Designing a nanobody against a DUF6673 domain-containing protein

The surface that the nanobody covers on this DUF6673 domain-containing protein is mostly helical. It is rich in charged side chains, especially acidic ones, with a few hydrophobic residues among them. All structures and binding effects described here are inferred by computation, and none has been observed in an experiment.

Target sequence, possibly one domain of the full protein: MEININGALFNLNVFEANQAQRLVESYKYVAEEAEKAQGKSLPEQINIQCEAVKVAFDSVFGEGAGTAVCGYENDLMKCVDAYTKLCEEKDRQEQMMNEKTNRLLSMYADDQEQVIEEKVTPLLSVQE

Starting nanobody: QVQLVETGGGLVQPGGSLKLSCAASGSISRFMVVGWYRQAPGKQRELVATMPSSGYTYSEDSVKGRFTISRDNAKNTVYLQMNSLKPEDTAVYYCNAKSFPDGREEYWGQGTQVTVSS

Predicted structure:
């Protein structure tokens, strides 16, 4: 799916295996860097977190993506905004997948609905 | 497959300096983050310094102002300049490189010993 983040266009599919893996690793990296920033001075917190967001975008979309959405400066408001938009699009695609799954389950509706839902739910629980 | 080889460790007196080198068998410009870690006897491996591809440098508080990470992409080498060495800096120092584009690719060197003692 094509998305626009701060004027830069990207293709994102959170349910394509390679990109899903890059997303999971990038979110883990951002979380690790946010934890490293705790207790540091404000300028260090800004630099650590902004650089983490830029690395995350470069990892998912390729070299230059982080600078395209965050700029060259370490502006925390701009970087957090870009990262928030990425997370919001991931959530939107997860909701679309949930809707497709529910539609598929309704095609099997009737006597087996409860059993089918339990099987499908565990299979699609990778987003956590 | 990328190999990382550290050199430059040794025995040094307190207050002395060492410069560690980490030579990569492939281009280091493809790595999203390079860094140095250390492990003292009986302790867990700990972060010392990192540099993402942007060139921003981060150093842990225990070494800030004394240790400086740098890289030379033309030589495919990462450096750690270590100044004002203290006995608590005694450890095996490991080079690390991370790439995220094909999943989690993380490479470690075999380490170089740094010993700071009188």

Residues are numbered sequentially along each chain, with no antibody numbering scheme. Each step makes one mutation in the current lead, the best design so far, and is judged against it. The starting nanobody, which the model cannot place on the target with confidence, is the initial lead.

1. What does Phe100Glu, in the binder's CDR3, do to the design? The variant is inferior by the score and is dropped. An aromatic ring gives way to a negative charge, but neither version has a reliable pose, so contacts cannot explain the difference.

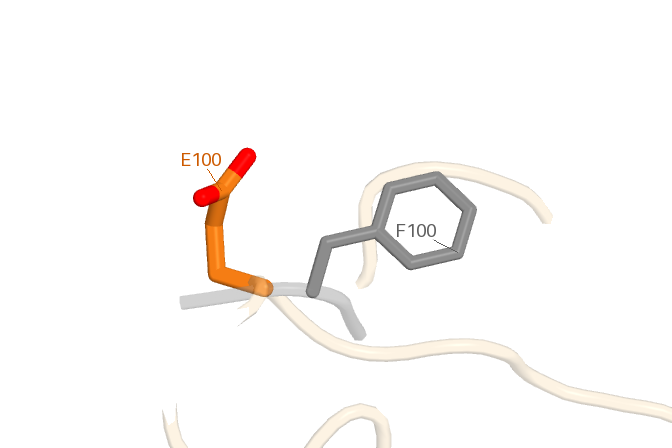
Phe100Glu, with the old binder laid onto the new pose and no target residue near enough to draw; close-ups show the old side chain in gray, the new one in orange and any target residues in blue. Here and below, any dashes link polar atoms that lie close in one sampled model; a bond that most other predictions lack is treated as absent in the text.

2. How does the design respond to Met32Leu in CDR1? The modelled interface improves, and this variant becomes the current lead. The complex now has a credible pose, with Leu32 resting against the target's Asp58 and Ser59. Leucine is branched and less flexible than methionine, which may help it settle on the helix surface.

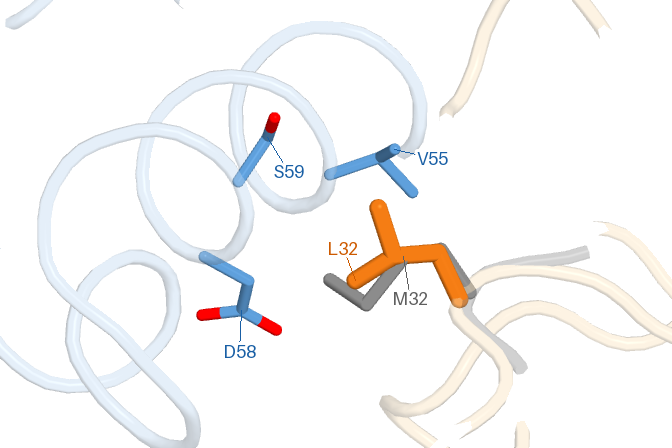
Met32Leu, with the target's Val55, Asp58 and Ser59.

3. What follows from Val33Ser, next door in CDR1? Predicted affinity is much lower, so valine stays. Val33 only grazes the target's Tyr29, yet with serine the model can no longer place the binder confidently. A compact hydrophobic side chain here may support the loop or the fit more than that light contact suggests.

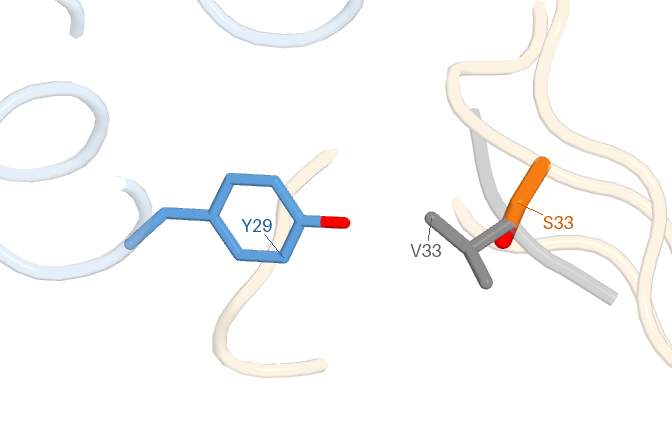
Val33Ser, with the target's Tyr29.

4. How does Ser54Asn, in CDR2, fare? The modelled interface deteriorates sharply, and the mutation is discarded. Ser54 forms a hydrogen bond to the target's Glu51, whereas the asparagine variant has no dependable pose. Asparagine can also donate hydrogen bonds, so the likely difficulty is its greater reach or different geometry.

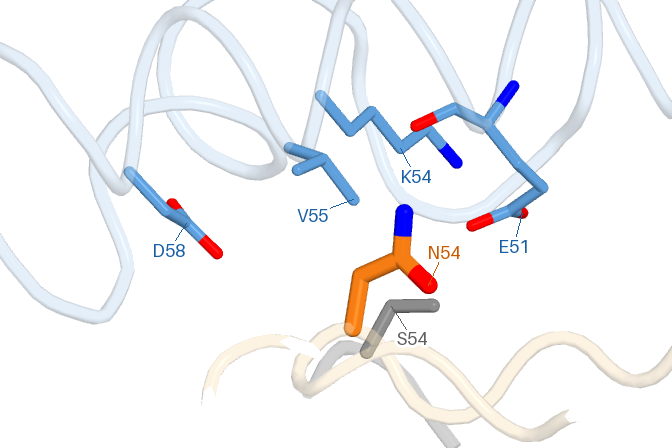
Ser54Asn, with the variant laid onto the earlier design's pose beside the target's Glu51, Lys54, Val55 and Asp58.

5. What is the effect of Pro52Tyr in CDR2? The variant is far superior by the score and takes over as the current lead. Pro52 only brushes the target's Glu51 and Val55, while Tyr52 packs against both and hydrogen-bonds to Glu33. A ring tipped with a hydroxyl seems well suited to this mix of hydrophobic surface and acid. The pose also shifts, bringing the binder's Phe100 against the target's Tyr29 and Val55, so the gain probably extends beyond the tyrosine itself. It comes despite the binder's Lys98 moving close to a like charge, the target's Lys36.

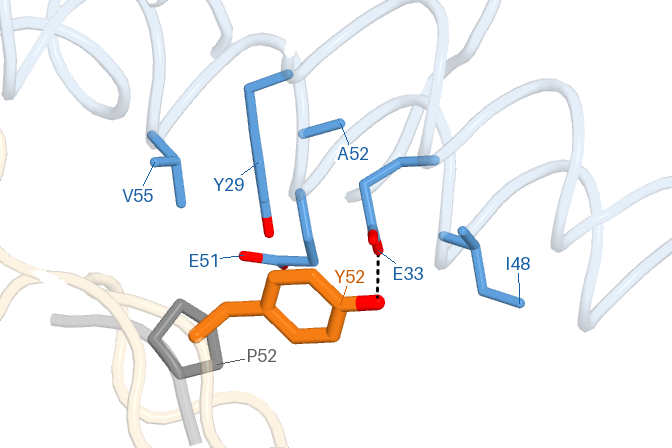
Pro52Tyr, with the target's Tyr29, Glu33, Ile48, Glu51, Ala52 and Val55.

6. Where does Leu32His, in CDR1, leave the design? Predicted affinity is lower, and leucine is retained. His32 keeps the contacts with the target's Asp58 and Ser59 and adds Val55, and the binder's Lys98 is no longer close to the target's Lys36. These changes look helpful, so they do not account for the result. A flat, polar ring may simply suit the spot less well than leucine does.

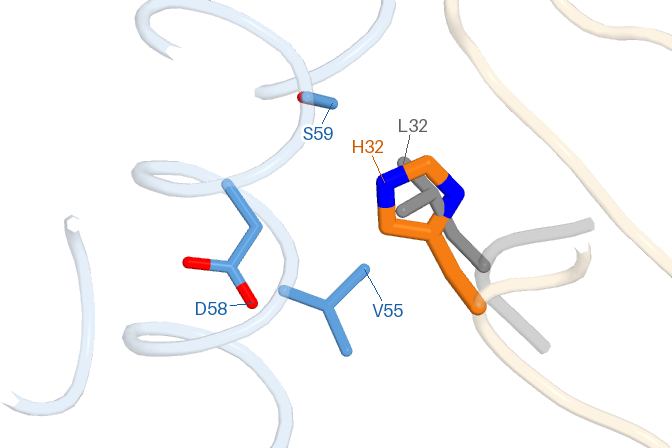
Leu32His, with the target's Val55, Asp58 and Ser59.

7. What happens with Ser53Arg in CDR2? The modelled interface deteriorates, and the current lead stands. Ser53 hydrogen-bonds to the target's Asp58, while arginine instead forms a salt bridge with Glu63, and the pose moves. The binder's Leu47 and Tyr52 gain contacts with the target's Lys36. However, the binder's Val33 leaves Tyr29, Tyr52 leaves Val55, and Tyr56 loses its hydrogen bond to Asn47. The new interactions apparently cannot make up for these losses.

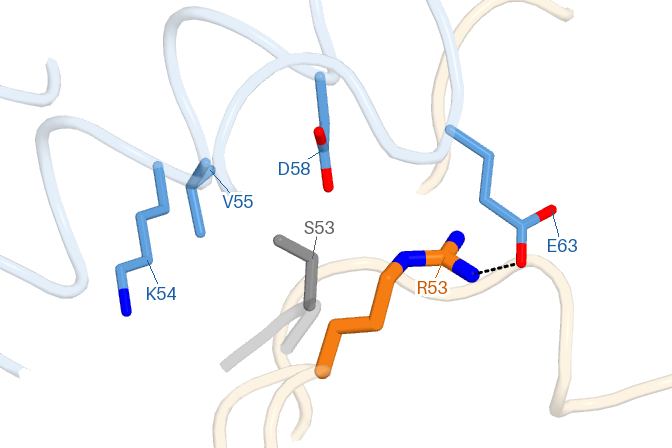
Ser53Arg, with the target's Lys54, Val55, Asp58 and Glu63.

8. How does Tyr56Thr, also in CDR2, compare with the current lead? It is inferior by the score and is set aside. Tyr56 lies against the target's Asn47 and Glu51 and hydrogen-bonds to Asn47. Threonine touches and hydrogen-bonds to Glu51 but loses Asn47 altogether, suggesting that the ring's span across both residues is what counts.

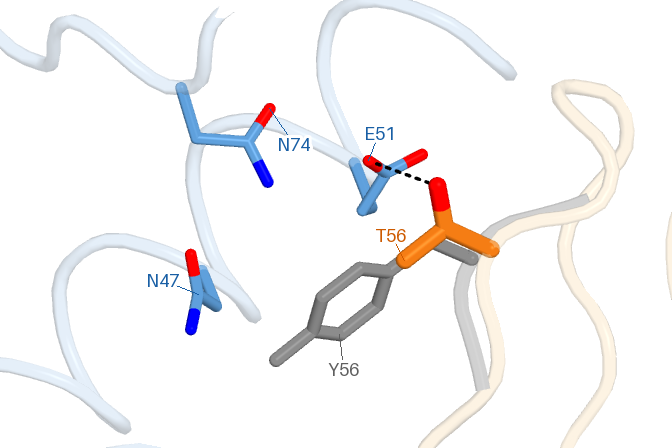
Tyr56Thr, with the target's Asn47, Glu51 and Asn74.

9. What comes of Ser54Thr in CDR2? Predicted affinity is essentially unchanged, so the current lead keeps its serine. Threonine preserves the hydrogen bond to the target's Glu51 and adds packing against Lys54. The short hydroxyl side chain appears to be the useful feature, with the extra methyl group merely tolerated.

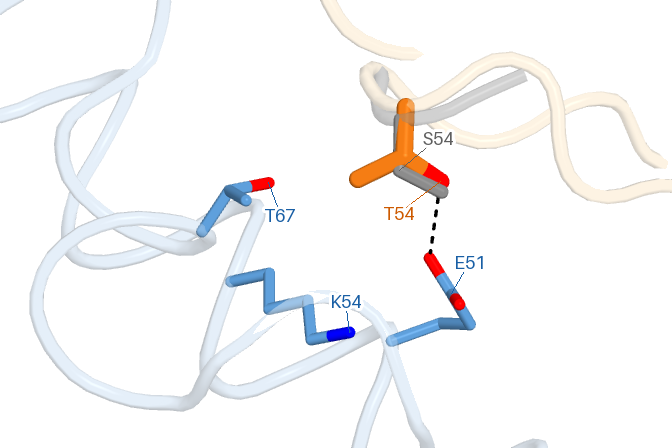
Ser54Thr, with the target's Glu51, Lys54 and Thr67.

10. What does Ser53Tyr do in CDR2? Predicted affinity is lower, and the mutation is not kept. Tyrosine trades serine's hydrogen bond to the target's Asp58 for a hydrogen bond and packing at Glu63. The pose shifts, and the binder's Val33, Tyr52 and Tyr56 lose the same contacts as they do with arginine here. Two chemically different side chains cause the same disruption, which points to size as the problem.

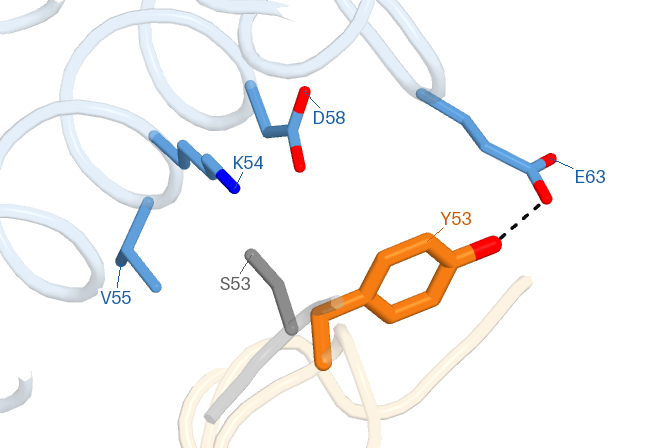
Ser53Tyr, with the target's Lys54, Val55, Asp58 and Glu63.

11. How does the design take Phe100Leu in CDR3? The two versions are about level by the score, and phenylalanine remains. Phe100 packs against the target's Tyr29, Val55 and Ser59, while Leu100 shows only a backbone hydrogen bond to Ser59. The contacts do not make clear why losing that packing costs so little, but the aromatic ring seems dispensable.

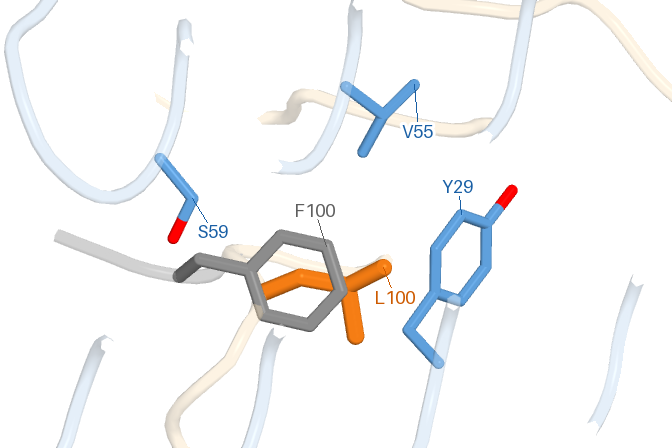
Phe100Leu, with the target's Tyr29, Val55 and Ser59.

12. What results from Ser54Arg in CDR2? The variant is far inferior by the score and is rejected. In place of serine's hydrogen bond, arginine makes a salt bridge with the target's Glu51, packs on Glu51 and Lys54, and hydrogen-bonds to Asn74 and the backbone of Tyr72. But its positive charge sits near the target's Lys54, the binder's Tyr52 comes off Val55, and Ser53 loses its bond to Asp58. Since neutral asparagine also does badly here, side-chain length is a likelier common cause than charge alone.

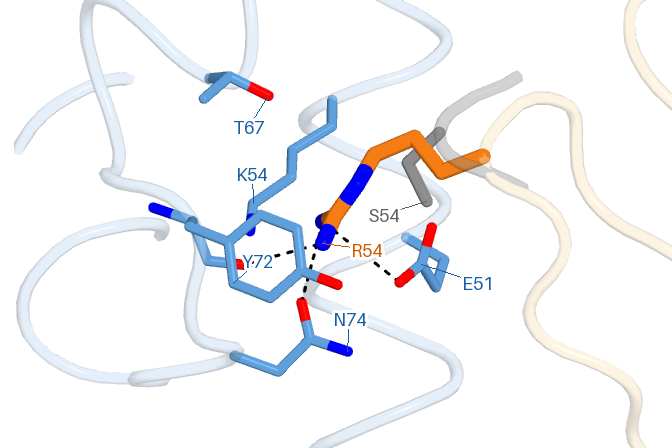
Ser54Arg, with the target's Glu51, Lys54, Thr67, Tyr72 and Asn74.

13. What is the outcome of the binder's Tyr58Trp, at the end of CDR2? The modelled interface deteriorates, so tyrosine is kept. Tyr58 packs against the target's Lys40, Glu44 and Ile48. Tryptophan still lies on Lys40 and Ile48, but meets Glu44 through a hydrogen bond instead. The contacts offer no clear cause, though the larger ring may fit less comfortably.

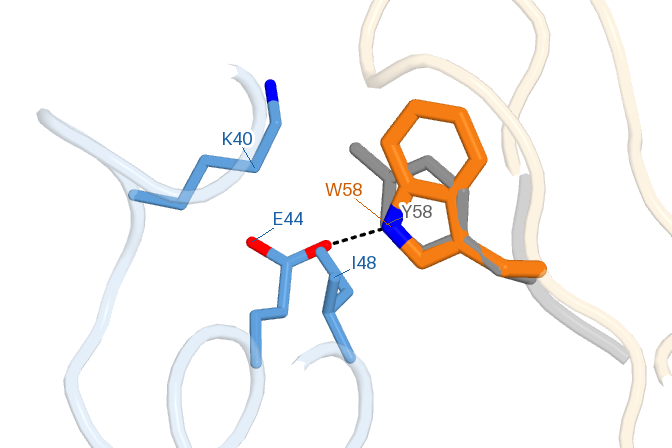
Tyr58Trp, with the target's Lys40, Glu44 and Ile48.

14. How does Ser53Thr, in CDR2, turn out? It is inferior by the score, leaving serine in place. Threonine retains the hydrogen bond to the target's Asp58 and adds packing on Val55 and Asp58, while the binder's Lys98 is no longer near the target's Lys36. Nothing in these contacts explains the decline. Taken with arginine and tyrosine, it suggests that even one extra methyl group is unwelcome here.

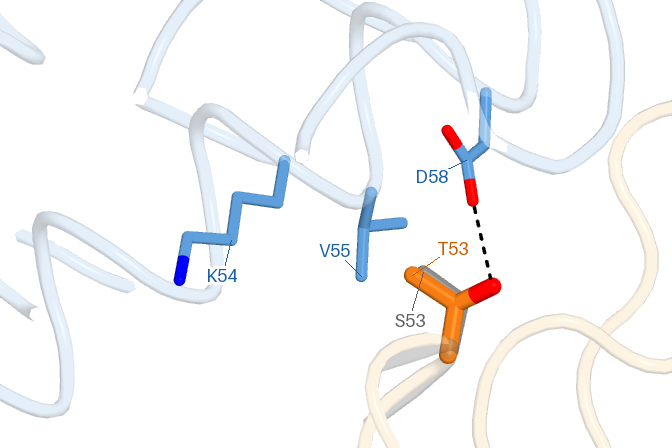
Ser53Thr, with the target's Lys54, Val55 and Asp58.

15. What does Tyr52Asp, in CDR2, mean for the design? Predicted affinity is much lower, and the current lead is unchanged. Tyr52 hydrogen-bonds to the target's Glu33 and packs on Glu51 and Val55, but with aspartate no trustworthy pose emerges. The mutation removes the ring and would put a negative charge near two glutamates, and both effects probably contribute.

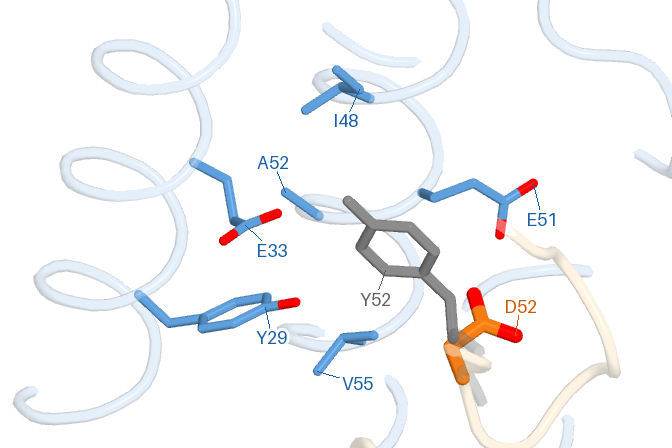
Tyr52Asp, with the variant laid onto the earlier design's pose beside the target's Tyr29, Glu33, Ile48, Glu51, Ala52 and Val55.

16. What is the effect of Pro101Lys in CDR3? The modelled interface improves, making this variant the current lead. Proline and lysine both form a backbone hydrogen bond to the target's Arg22, so direct contacts do not explain the gain. Lysine might give the loop more freedom, or its charge might complement the generally acidic surface.

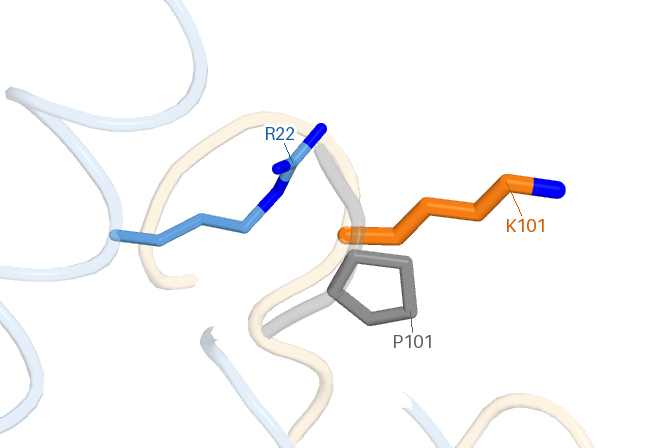
Pro101Lys, with the target's Arg22.

17. How does Lys98Val, in CDR3, affect the design? Predicted affinity stays about the same, and lysine is left in place. In the current lead, Lys98 makes only glancing contact with the target's Tyr29, and valine has no consistent contact with the target. This side chain seems to contribute little to the interface.

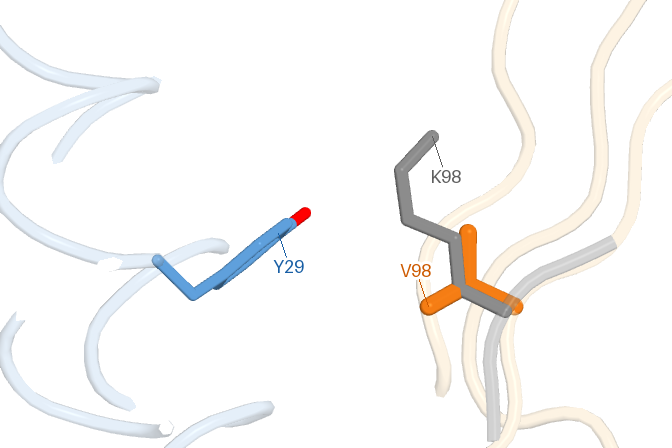
Lys98Val, with the target's Tyr29.

18. What follows from Val33Met in CDR1? The modelled interface deteriorates greatly, and the mutation is dropped. Val33 by now packs against both Tyr29 and Val55 of the target, whereas methionine keeps only Tyr29. The binder's Lys101 also loses its backbone hydrogen bond to the target's Arg22. With both small, polar serine and long, hydrophobic methionine faring badly, valine's compact branched shape appears to matter.

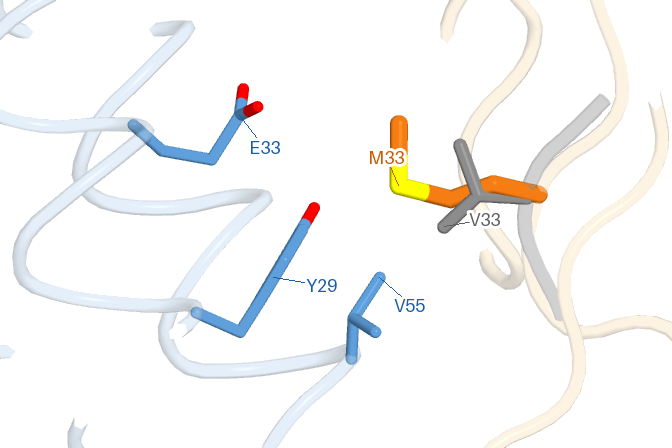
Val33Met, with the target's Tyr29, Glu33 and Val55.

The best design overall is the lead from step 16, which carries Met32Leu, Pro52Tyr and Pro101Lys. It is far superior to the starting nanobody by the score, and its interface is predicted with confidence.

Final nanobody: QVQLVETGGGLVQPGGSLKLSCAASGSISRFLVVGWYRQAPGKQRELVATMYSSGYTYSEDSVKGRFTISRDNAKNTVYLQMNSLKPEDTAVYYCNAKSFKDGREEYWGQGTQVTVSS

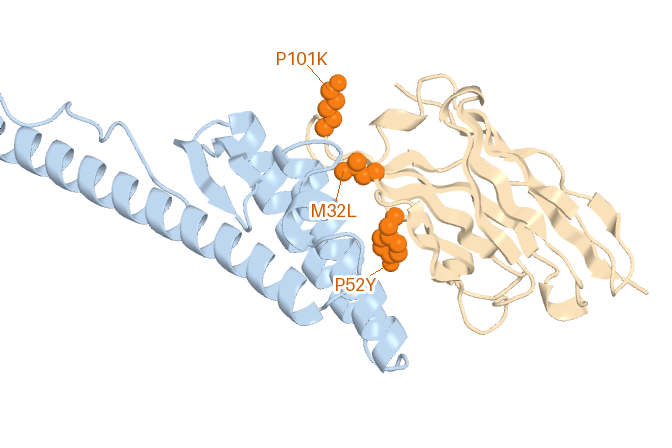
The whole final complex, with the target in pale blue, the binder in pale orange and the side chains that differ from the start as orange spheres.

What does this target want from a binder? The predictions favor close packing around its Tyr29 and Val55, supplied by the binder's Leu32, Val33, Tyr52 and Phe100. Tyrosine at binder position 52 stands out, covering the target's Val55 and Glu51 while hydrogen-bonding to Glu33. Positions 32 and 33 do best with branched hydrophobic residues, leucine and valine respectively, and position 100 accepts phenylalanine or leucine.

Along the rest of CDR2, the predictions favor small hydroxyl side chains followed by tyrosines. Serine at binder position 53 bonds to the target's Asp58, and serine or threonine at 54 bonds to Glu51. The binder's Tyr56 spans the target's Asn47 and Glu51, while its Tyr58 lies on Glu44 and Ile48 and, in the final model, hydrogen-bonds to Lys40. In CDR3, lysine is preferred to proline at 101, and position 98 seems to matter little. The binder's Glu60, Lys64 and Arg104 form modelled salt bridges with the target's Lys40, Glu44 and Glu32, respectively, although no step tests them.

The predictions argue against aspartate at binder position 52, anything larger than serine at 53, side chains longer than threonine at 54, and either shrinking Tyr56 or enlarging Tyr58. They also disfavor histidine at 32, serine or methionine at 33 and, on weaker evidence, glutamate at 100. Above all, they favor preserving the fit around the target's Tyr29 and Val55 over adding salt bridges or hydrogen bonds that disturb it.